The starting design is an antibody Fv modelled against a thioesterase domain-containing protein from Variovorax. Nothing here is measured in a lab: the structures and the effect of every change are computed.

Target: MVMTSDPLMQRFPSSATARLFGQRIIEFDTAKGWVRMSFVATDAFLNPAGSVQGGILGAMLDDTMGPALWLMNGAGSFSATIDLNVSLLAAASPGVLYGEGRVVQLGKTISFLEAHLSDAQGRMLARSTASARMIQPR

Starting design, numbered sequentially along each chain: VH: QVQLQQSGSELVRPGASVKLSCKASGYTFTSYFMHWVKQRPGQGLEWIGTIDPKRRKAYYDEKFKNKATLTVDTSSSTAFMQLSSLTSEDSAVYFCTRLDVSFNDPDQKDYWGQGTLVTVSA VL: QAVVTQESALTTSPGETVTLTCRSSTGAVADRYYVNWVQEKPDHFFTGLIGDVDIRAPGVPARFSGSLIGHKAALTITGAQTEDESVYFCALTFGITDVFGGGTKLTVL

Modelled complex:
């Protein structure tokens, strides 16, 4: 259930990865280019050691930063990730994971982003920076 | 009860402009996008554009960028669409709608205005 | 630009099952779009039926169901009734952009 009512929530893009990760927006501030969201890590995401695979955490971080940019730049445009730099800081277990992302710099052509991912206890699991190319619809 | 009440029909000459209104009630106006849709007889529905009443930001289909202008008056919970440089191709019924999508909206229901007929006659 | 295609007309009888379809020129519907179904009754009376592919709006009879069939969205009326005679539109939504089909005129004889 959405806790904050806002027009942008009505049209946030759906994707197959969003469904796979159980992506939900919890809170955002378009002026600051900031978002907080949640994901569900399932047993399907585990590596052989029983931890959530690091690449999955990276994908969740990318799915945190993209929405921050989409919300700040408005509903009518998208972006393409150019680079994604991830530091994996702690092992993650299955369960709800929290992403927090923000637009570091909004540019006409290139934007810069950062995010981190935490568990339900607030421990930081991973963090990232990224740059993205702004794509005009059509 | 959510209602979208549109202004009355318009008969206008080619080259003129017309401003249509859509008064919303029964919900928080600034919490939802307002969409505008065109319907001509025997044709499907065409999305014209969308306005975010919280941010007063409008988005347009490419076909309508130079035809339509979307605005709001949040104090009266009213959305407006101005159509400029009218031609016979603009004769249609125009709707405002709160076309909500996804399970993230607890209301999960579309609301439509009754439509405004615009007739452009030489 | 996506083109959304629906059957132009379908005829059924009371009690029969009929399925309306909706496809996009740009690919499989489920992967990129929210899918909505809207009913138009006489005098431009529009009512939302189905949101997000298969979620019935409150008050919509259970005989209406939404689904995905291959690359298409589908609206199925199980046990059609005479009052179901209407025009049915699908809308494919991506972000703030909506693309509507041409509508299917359903006749119930």
């Amino acid at each position: 259930m959405v806790m904050t009512s806002d027009p942008l929530m009505q049209r946030f893009p759906s994707s197959a990865t969003a469904r796979l990760f159980g992506q939900r927006i919890i809170e955002f501030d378009t002026a600051k280019g900031w978002v907080r969201m949640s994901f569900v890590a399932t047993d399907a995401f585990l590596n052989p050691a029983g931890s959530v695979q690091g690449g999955i955490l990276g994908a969740m971080l990318d799915d945190t930063m993209g929405p921050a940019l989409w919300l700040m730049n408005g509903a009518g445009s998208f972006s393409a990730t150019i680079d994604l730099n991830v530091s994996l800081l702690a092992a993650a277990s299955p369960g709800v994971l929290y992403g927090e992302g923000r637009v570091v710099q909004l540019g006409k052509t290139i934007s810069f982003l950062e995010a981190h991912l935490s568990d339900a206890q607030g421990r930081m699991l991973a963090r990232s920076t990224a740059s993205a190319r702004m794509i005009q619809p059509r | 009860q959510v209602q979208l009440q549109q202004s009355g029909s318009e008969l206008v000459r080619p080259g003129a402009s017309v401003k249509l209104s859509c008064k919303a009630s029964g919900y928080t106006f600034t919490s939802y996008f307002m969409h505008w849709v065109k319907q001509r007889p025997g044709q499907g529905l065409e999305w014209i554009g969308t306005i975010d009443p919280k941010r007063r930001k409008a988005y347009y289909d490419e076909k309508f960028k130079n035809k339509a202008t979307l605005t709001v008056d949040t104090s009266s919970s009213t959305a407006f669409m101005q159509l400029s440089s009218l031609t016979s191709e603009d004769s249609a019924v125009y709707f405002c709608t709160r076309l909500d999508v996804s399970f993230n909206d607890p209301d999960q229901k579309d609301y439509w205005g009754q439509g405004t007929l615009v007739t452009v006659s030489a | 630009q996506a083109v959304v295609t629906q059957e132009s007309a379908l005829t059924t009888s009371p009690g029969e099952t009929v399925t309306l379809t909706c496809r996009s020129s740009t690919g499989a519907v489920a992967d990129r779009y929210y899918v909505n179904w809207v009913q138009e009754k006489p005098d431009h009376f529009f009512t939302g039926l189905i949101g997000d592919v298969d979620i019935r709006a409150p008050g919509v009879p259970a005989r209406f169901s939404g689904s995905l069939i291959g690359h298409k969205a589908a609206l199925t009326i199980t046990g059609a009734q005479t009052e179901d005679e209407s025009v049915y539109f699908c809308a494919l939504t991506f972000g703030i952009t909506d693309v509507f089909g041409g509508g299917t005129k359903l006749t119930v004889l």

The Fv closes around the target's helical Arg11, which forms a salt bridge with light Asp98 and hydrogen bonds with heavy His35 and both CDR3 backbones. Heavy Phe33 covers target Pro7, Leu8 and Arg11, while heavy Lys54 and Arg55 pair with target Asp6. Light Phe94 rests on target Phe78. Below, binder residues are labelled heavy or light, and unlabelled residues are the target's.

Round 1 combines heavy Y32D and F33L with light G95R, and the predicted effect is inconsequential. Light Arg95 keeps the backbone bond to Arg11, adds packing on Trp70 and Phe78, and hydrogen-bonds to the Ala75 and Ser77 backbone. Heavy Asp32 gains a bond to Gln10, but heavy Leu33 loses Leu8. Gains and losses may cancel, and the start remains the baseline.

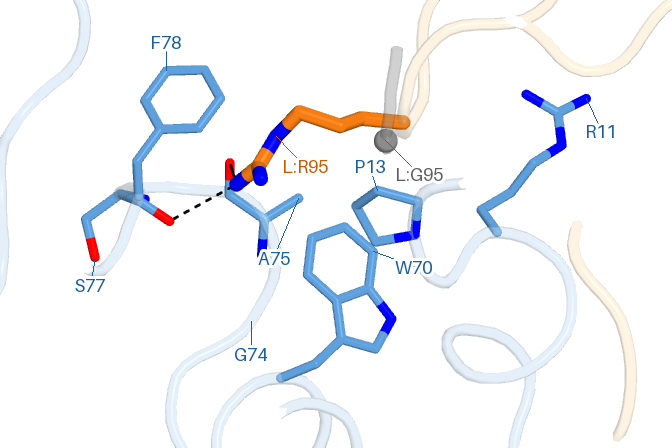
Light G95R near target Arg11, Trp70 and Phe78, with the old side chain gray, the new one orange and target residues blue. Dashes in these pictures mark polar contacts in a single prediction; only those that persist from model to model count as bonds in the text.

With heavy F33Y, R55K and L99M in round 2, the binder is expected to bind far less tightly. No reliable pose emerges, so the cause is unclear. All three original residues touch the Asp6–Arg11 stretch, which may tolerate even conservative substitutions poorly.

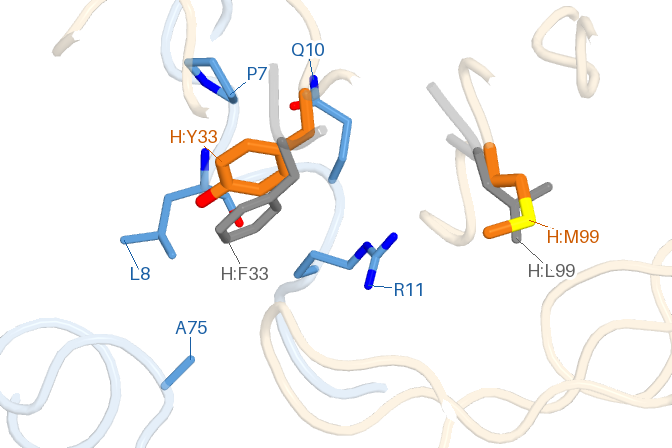
Heavy F33Y and L99M beside target Pro7, Leu8, Gln10 and Arg11.

Round 3 brings heavy D105N with light T93V and I96A, and one would expect this variant to bind more tightly than the baseline. Light Val93 packs on Arg11 as threonine did, light Ala96 only grazes Arg11 and Ala75, and heavy 105 has no lasting contact in either form. Light Phe94 picks up Pro13, but the contacts do little to explain the gain. All three substitutions carry forward.

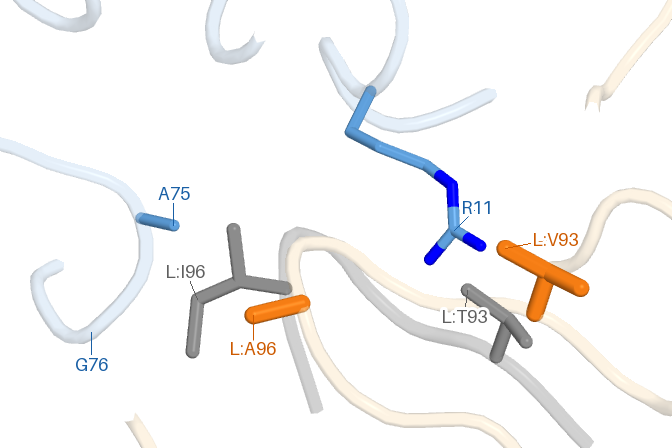
Light I96A and T93V next to target Arg11, Ala75 and Gly76.

In round 4, heavy K54L, V101N and F103Y with light T97I appear to leave the modelled binder better at binding. Heavy Leu54 gives up the Asp6 salt bridge but stays on Pro7. Heavy Asn101 still packs on Arg11, and heavy 103 remains without a stable contact. Light 97, which only brushed Arg11, now packs on Gly76 and Pro137. The pose shifts, bringing light Arg32 and Tyr33 onto Phe78 and bonding light Tyr34 to the Ser14 backbone. This wider light-chain footprint plausibly helps, and the variant becomes the baseline.

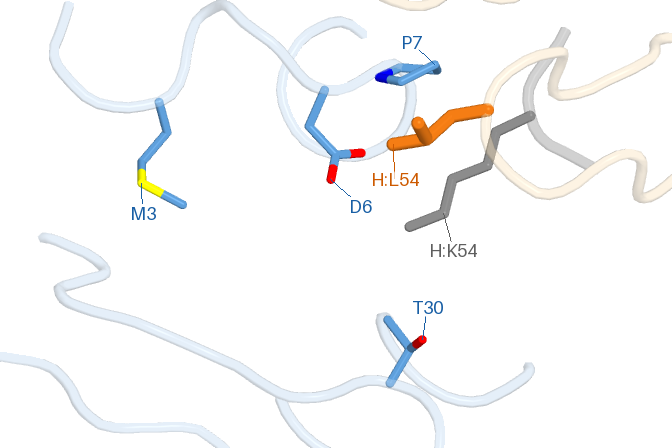
Heavy K54L near target Asp6, Pro7 and Thr30.

Predicted affinity after round 5's heavy P53W and L54Y and light A96Y stands far below the baseline's, with no dependable pose. In the baseline, heavy 53 and 54 lie by Pro7, and light Ala96 sits against Ala75, bonded backbone to backbone. Three large rings may not fit such close quarters.

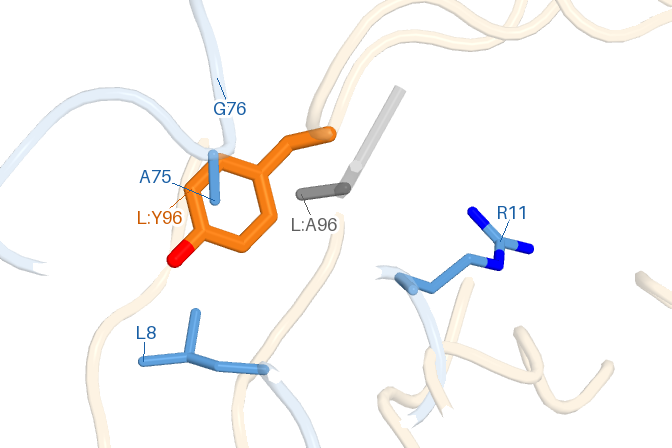
Light A96Y, laid onto the earlier pose, by target Arg11, Ala75 and Gly76.

If the binder takes heavy F33L, H35Q and L99D with light Y33L, as in round 6, its complex is predicted to form far less readily. The model cannot place it with confidence. Heavy His35 and the heavy Leu99 backbone bond to Arg11 in the baseline, and light Tyr33 covers Phe78. Since F33L was tolerated in round 1, the other substitutions are likelier causes, though the background differs.

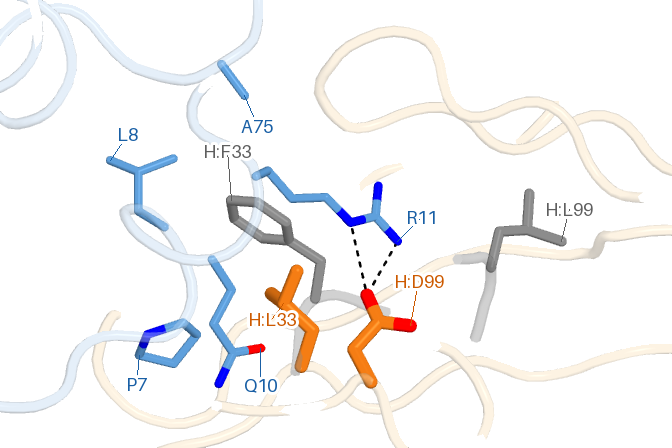
Heavy F33L and L99D around target Pro7, Leu8 and Arg11.

Round 7 tests light Y33G, V93I and D98Y, and the computed verdict is strongly detrimental. No trustworthy pose results. Glycine removes a ring from Phe78, isoleucine enlarges a side chain packed on Arg11, and tyrosine cannot supply the salt bridge to that arginine. Any of these could be responsible.

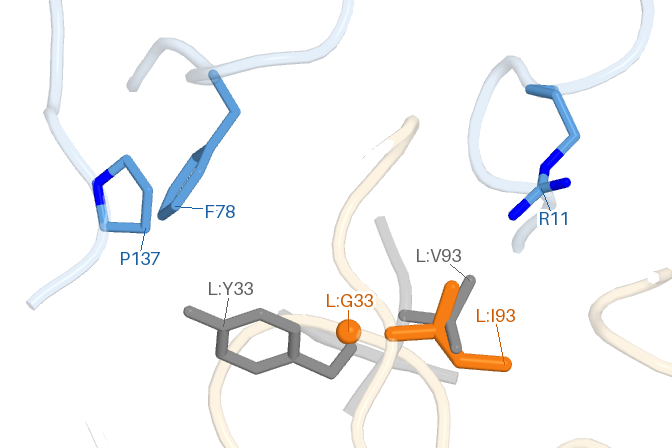
Light Y33G and V93I with target Arg11, Phe78 and Pro137.

With heavy L54K and light Y34K, A96S and I97H in round 8, binding is expected to be much weaker, and the pose is unresolved. Heavy Lys54 merely restores the starting residue. The light substitutions put polar groups where the baseline packs on Pro13, Ala75, Gly76 and Pro137, and they remove the tyrosine that bonds to Ser14.

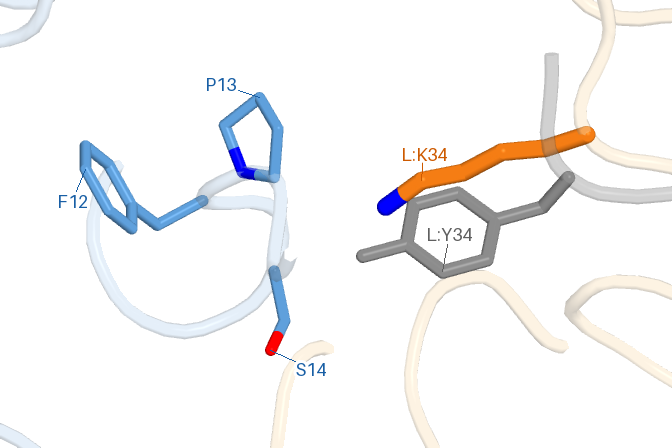
Light Y34K, overlaid on the earlier pose, beside target Phe12, Pro13 and Ser14.

For round 9's heavy R55K and N101R with light D98S, one would expect far weaker binding than the baseline's. Again there is no credible pose. Heavy Arg55's hold on Asp6 and Leu8 is altered, light 98 loses its acid, and heavy 101 brings positive charge next to Arg11. The last two could make that arginine harder to bury.

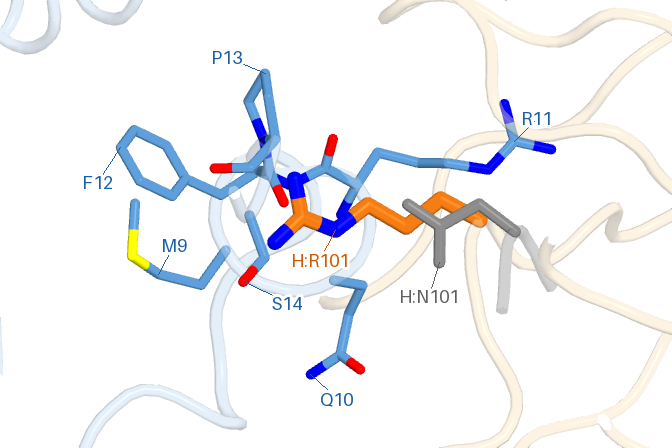
Heavy N101R, placed on the earlier pose, near target Gln10, Arg11 and Phe12.

In round 10, heavy H35E, L54E and Y59I with light A96V appear to make the modelled binder much worse at binding, and its placement is uncertain. Heavy Glu54 would put an acid near Asp6, while heavy Ile59 and light Val96 introduce branched side chains against the Ala75–Gly76 loop. An acid replacing heavy His35 might seem to suit Arg11, but it does not rescue this combination.

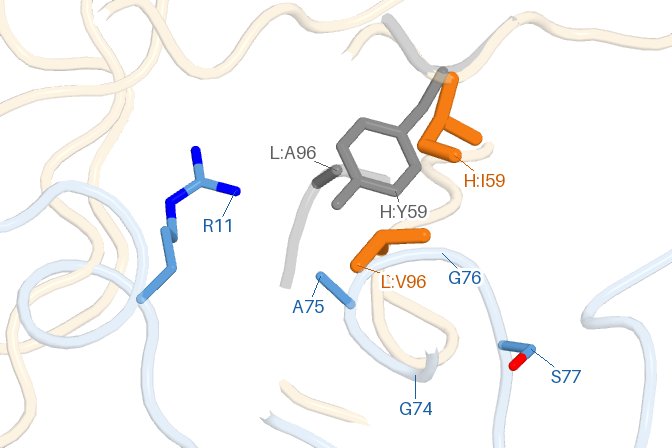
Heavy Y59I and light A96V, superimposed on the earlier pose, by target Ala75 and Gly76.

After heavy D100F and light V93L and F94W in round 11, predicted affinity stands above the baseline's. Heavy 100 goes from skimming Arg11 to packing on Gln10, and light Leu93 stays on Arg11. Light Trp94 keeps the packing on Pro13, Trp70 and Phe78 and adds hydrogen bonds to the Gly74 and Ser77 backbone. Tryptophan offers both a broad ring and an NH donor, which may suit this hydrophobic patch edged by exposed backbone. The three substitutions enter the baseline together.

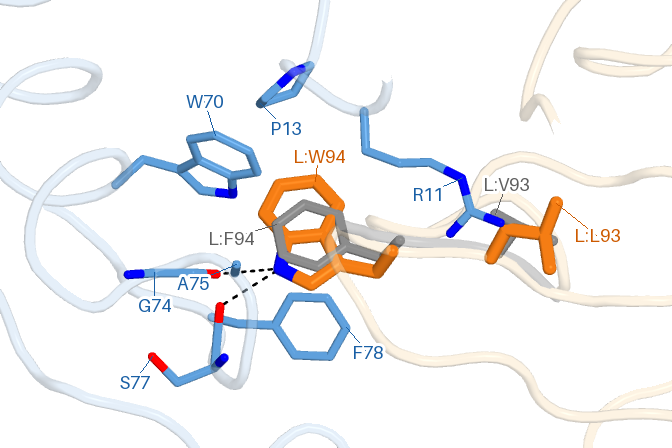
Light F94W and V93L among target Arg11, Pro13, Trp70, Ser77 and Phe78.

If heavy S31W and R55K and light L93I are introduced, as in round 12, the complex is predicted to form much less readily. Heavy Trp31 still packs on Ser5, and light Ile93 on Arg11. Heavy Lys55 keeps the Asp6 salt bridge but trades Leu8 for Thr30. These modest differences do not clearly explain so large a drop.

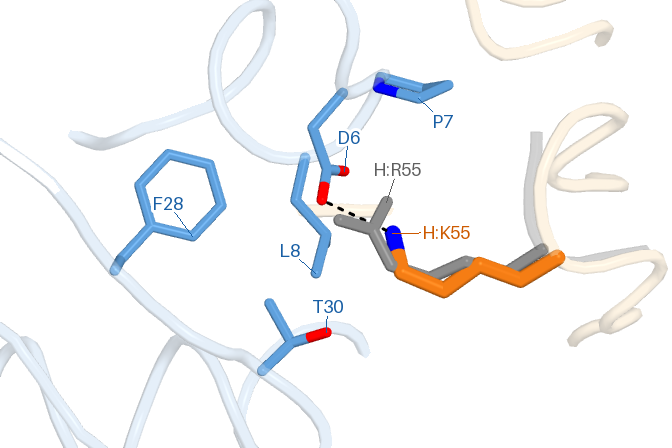
Heavy R55K near target Asp6, Leu8 and Thr30.

Round 13 joins heavy Y32N with light Y34M and I97D, and the computed effect is severely detrimental. Heavy Asn32 stays on Gln10, but light Met34 loses the Ser14 bond and scarcely reaches Pro13. Light Asp97 exchanges packing on Gly76 and Pro137 for a salt bridge with Arg138. Heavy Leu99 and Asn101 also let go of Arg11. The new salt bridge and several new backbone bonds apparently cannot offset these losses.

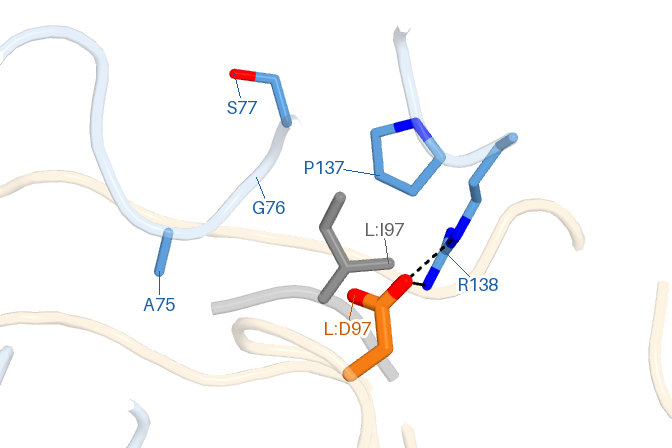
Light I97D beside target Gly76, Pro137 and Arg138.

With heavy L54K and light V35I, W94Y and A96S in round 14, the binder is expected to bind about as tightly. Heavy Lys54 regains the Asp6 salt bridge, and light Ser96 adds a bond to Ala75. Light Tyr94 bonds to Trp70 and Ser77 and stays on Phe78, but loses Pro13 and Gly74. Light Leu93 slips off Arg11, and light 35 remains without a lasting contact. The baseline is kept. Tolerance of L54K and A96S here points toward light Y34K or I97H as the trouble in round 8.

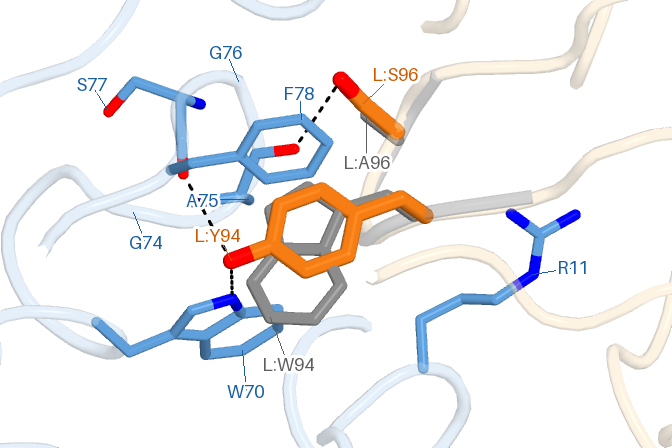
Light W94Y and A96S near target Trp70, Ala75, Ser77 and Phe78.

The best design comes from round 11, with a confidently modelled interface and far better predicted binding than the start. It carries heavy K54L, D100F, V101N, F103Y and D105N, and light T93L, F94W, I96A and T97I.

Final design: VH: QVQLQQSGSELVRPGASVKLSCKASGYTFTSYFMHWVKQRPGQGLEWIGTIDPLRRKAYYDEKFKNKATLTVDTSSSTAFMQLSSLTSEDSAVYFCTRLFNSYNNPDQKDYWGQGTLVTVSA VL: QAVVTQESALTTSPGETVTLTCRSSTGAVADRYYVNWVQEKPDHFFTGLIGDVDIRAPGVPARFSGSLIGHKAALTITGAQTEDESVYFCALLWGAIDVFGGGTKLTVL

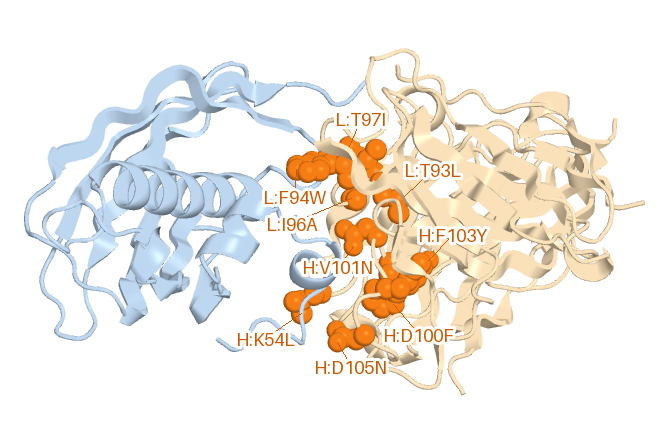
The final complex, with the target pale blue, the binder pale orange and side chains that differ from the start as orange spheres.

The predictions favor an enclosed Arg11, held by an acid at light 98, histidine at heavy 35 and the backbones of heavy Leu99 and light Gly95, with light Leu93 alongside. On the same helix, they favor heavy Phe33 over Pro7 and Leu8 and heavy Phe100 on Gln10, with heavy Arg55 reaching Asp6. Heavy 54 accepts leucine or lysine.

On the light chain, they favor tryptophan or tyrosine at 94 against Trp70 and Phe78, tyrosines at 33 and 34, a small residue at 96 against Ala75, and hydrophobic isoleucine at 97 against Pro137. Changes to avoid are removing the light 98 acid, replacing heavy His35, Leu99 or light Tyr34, and putting lysine at heavy 55, isoleucine at light 93, bulky rings at light 96 or polar residues at light 97. Each appears only in combinations predicted to bind far worse, though none is tested alone.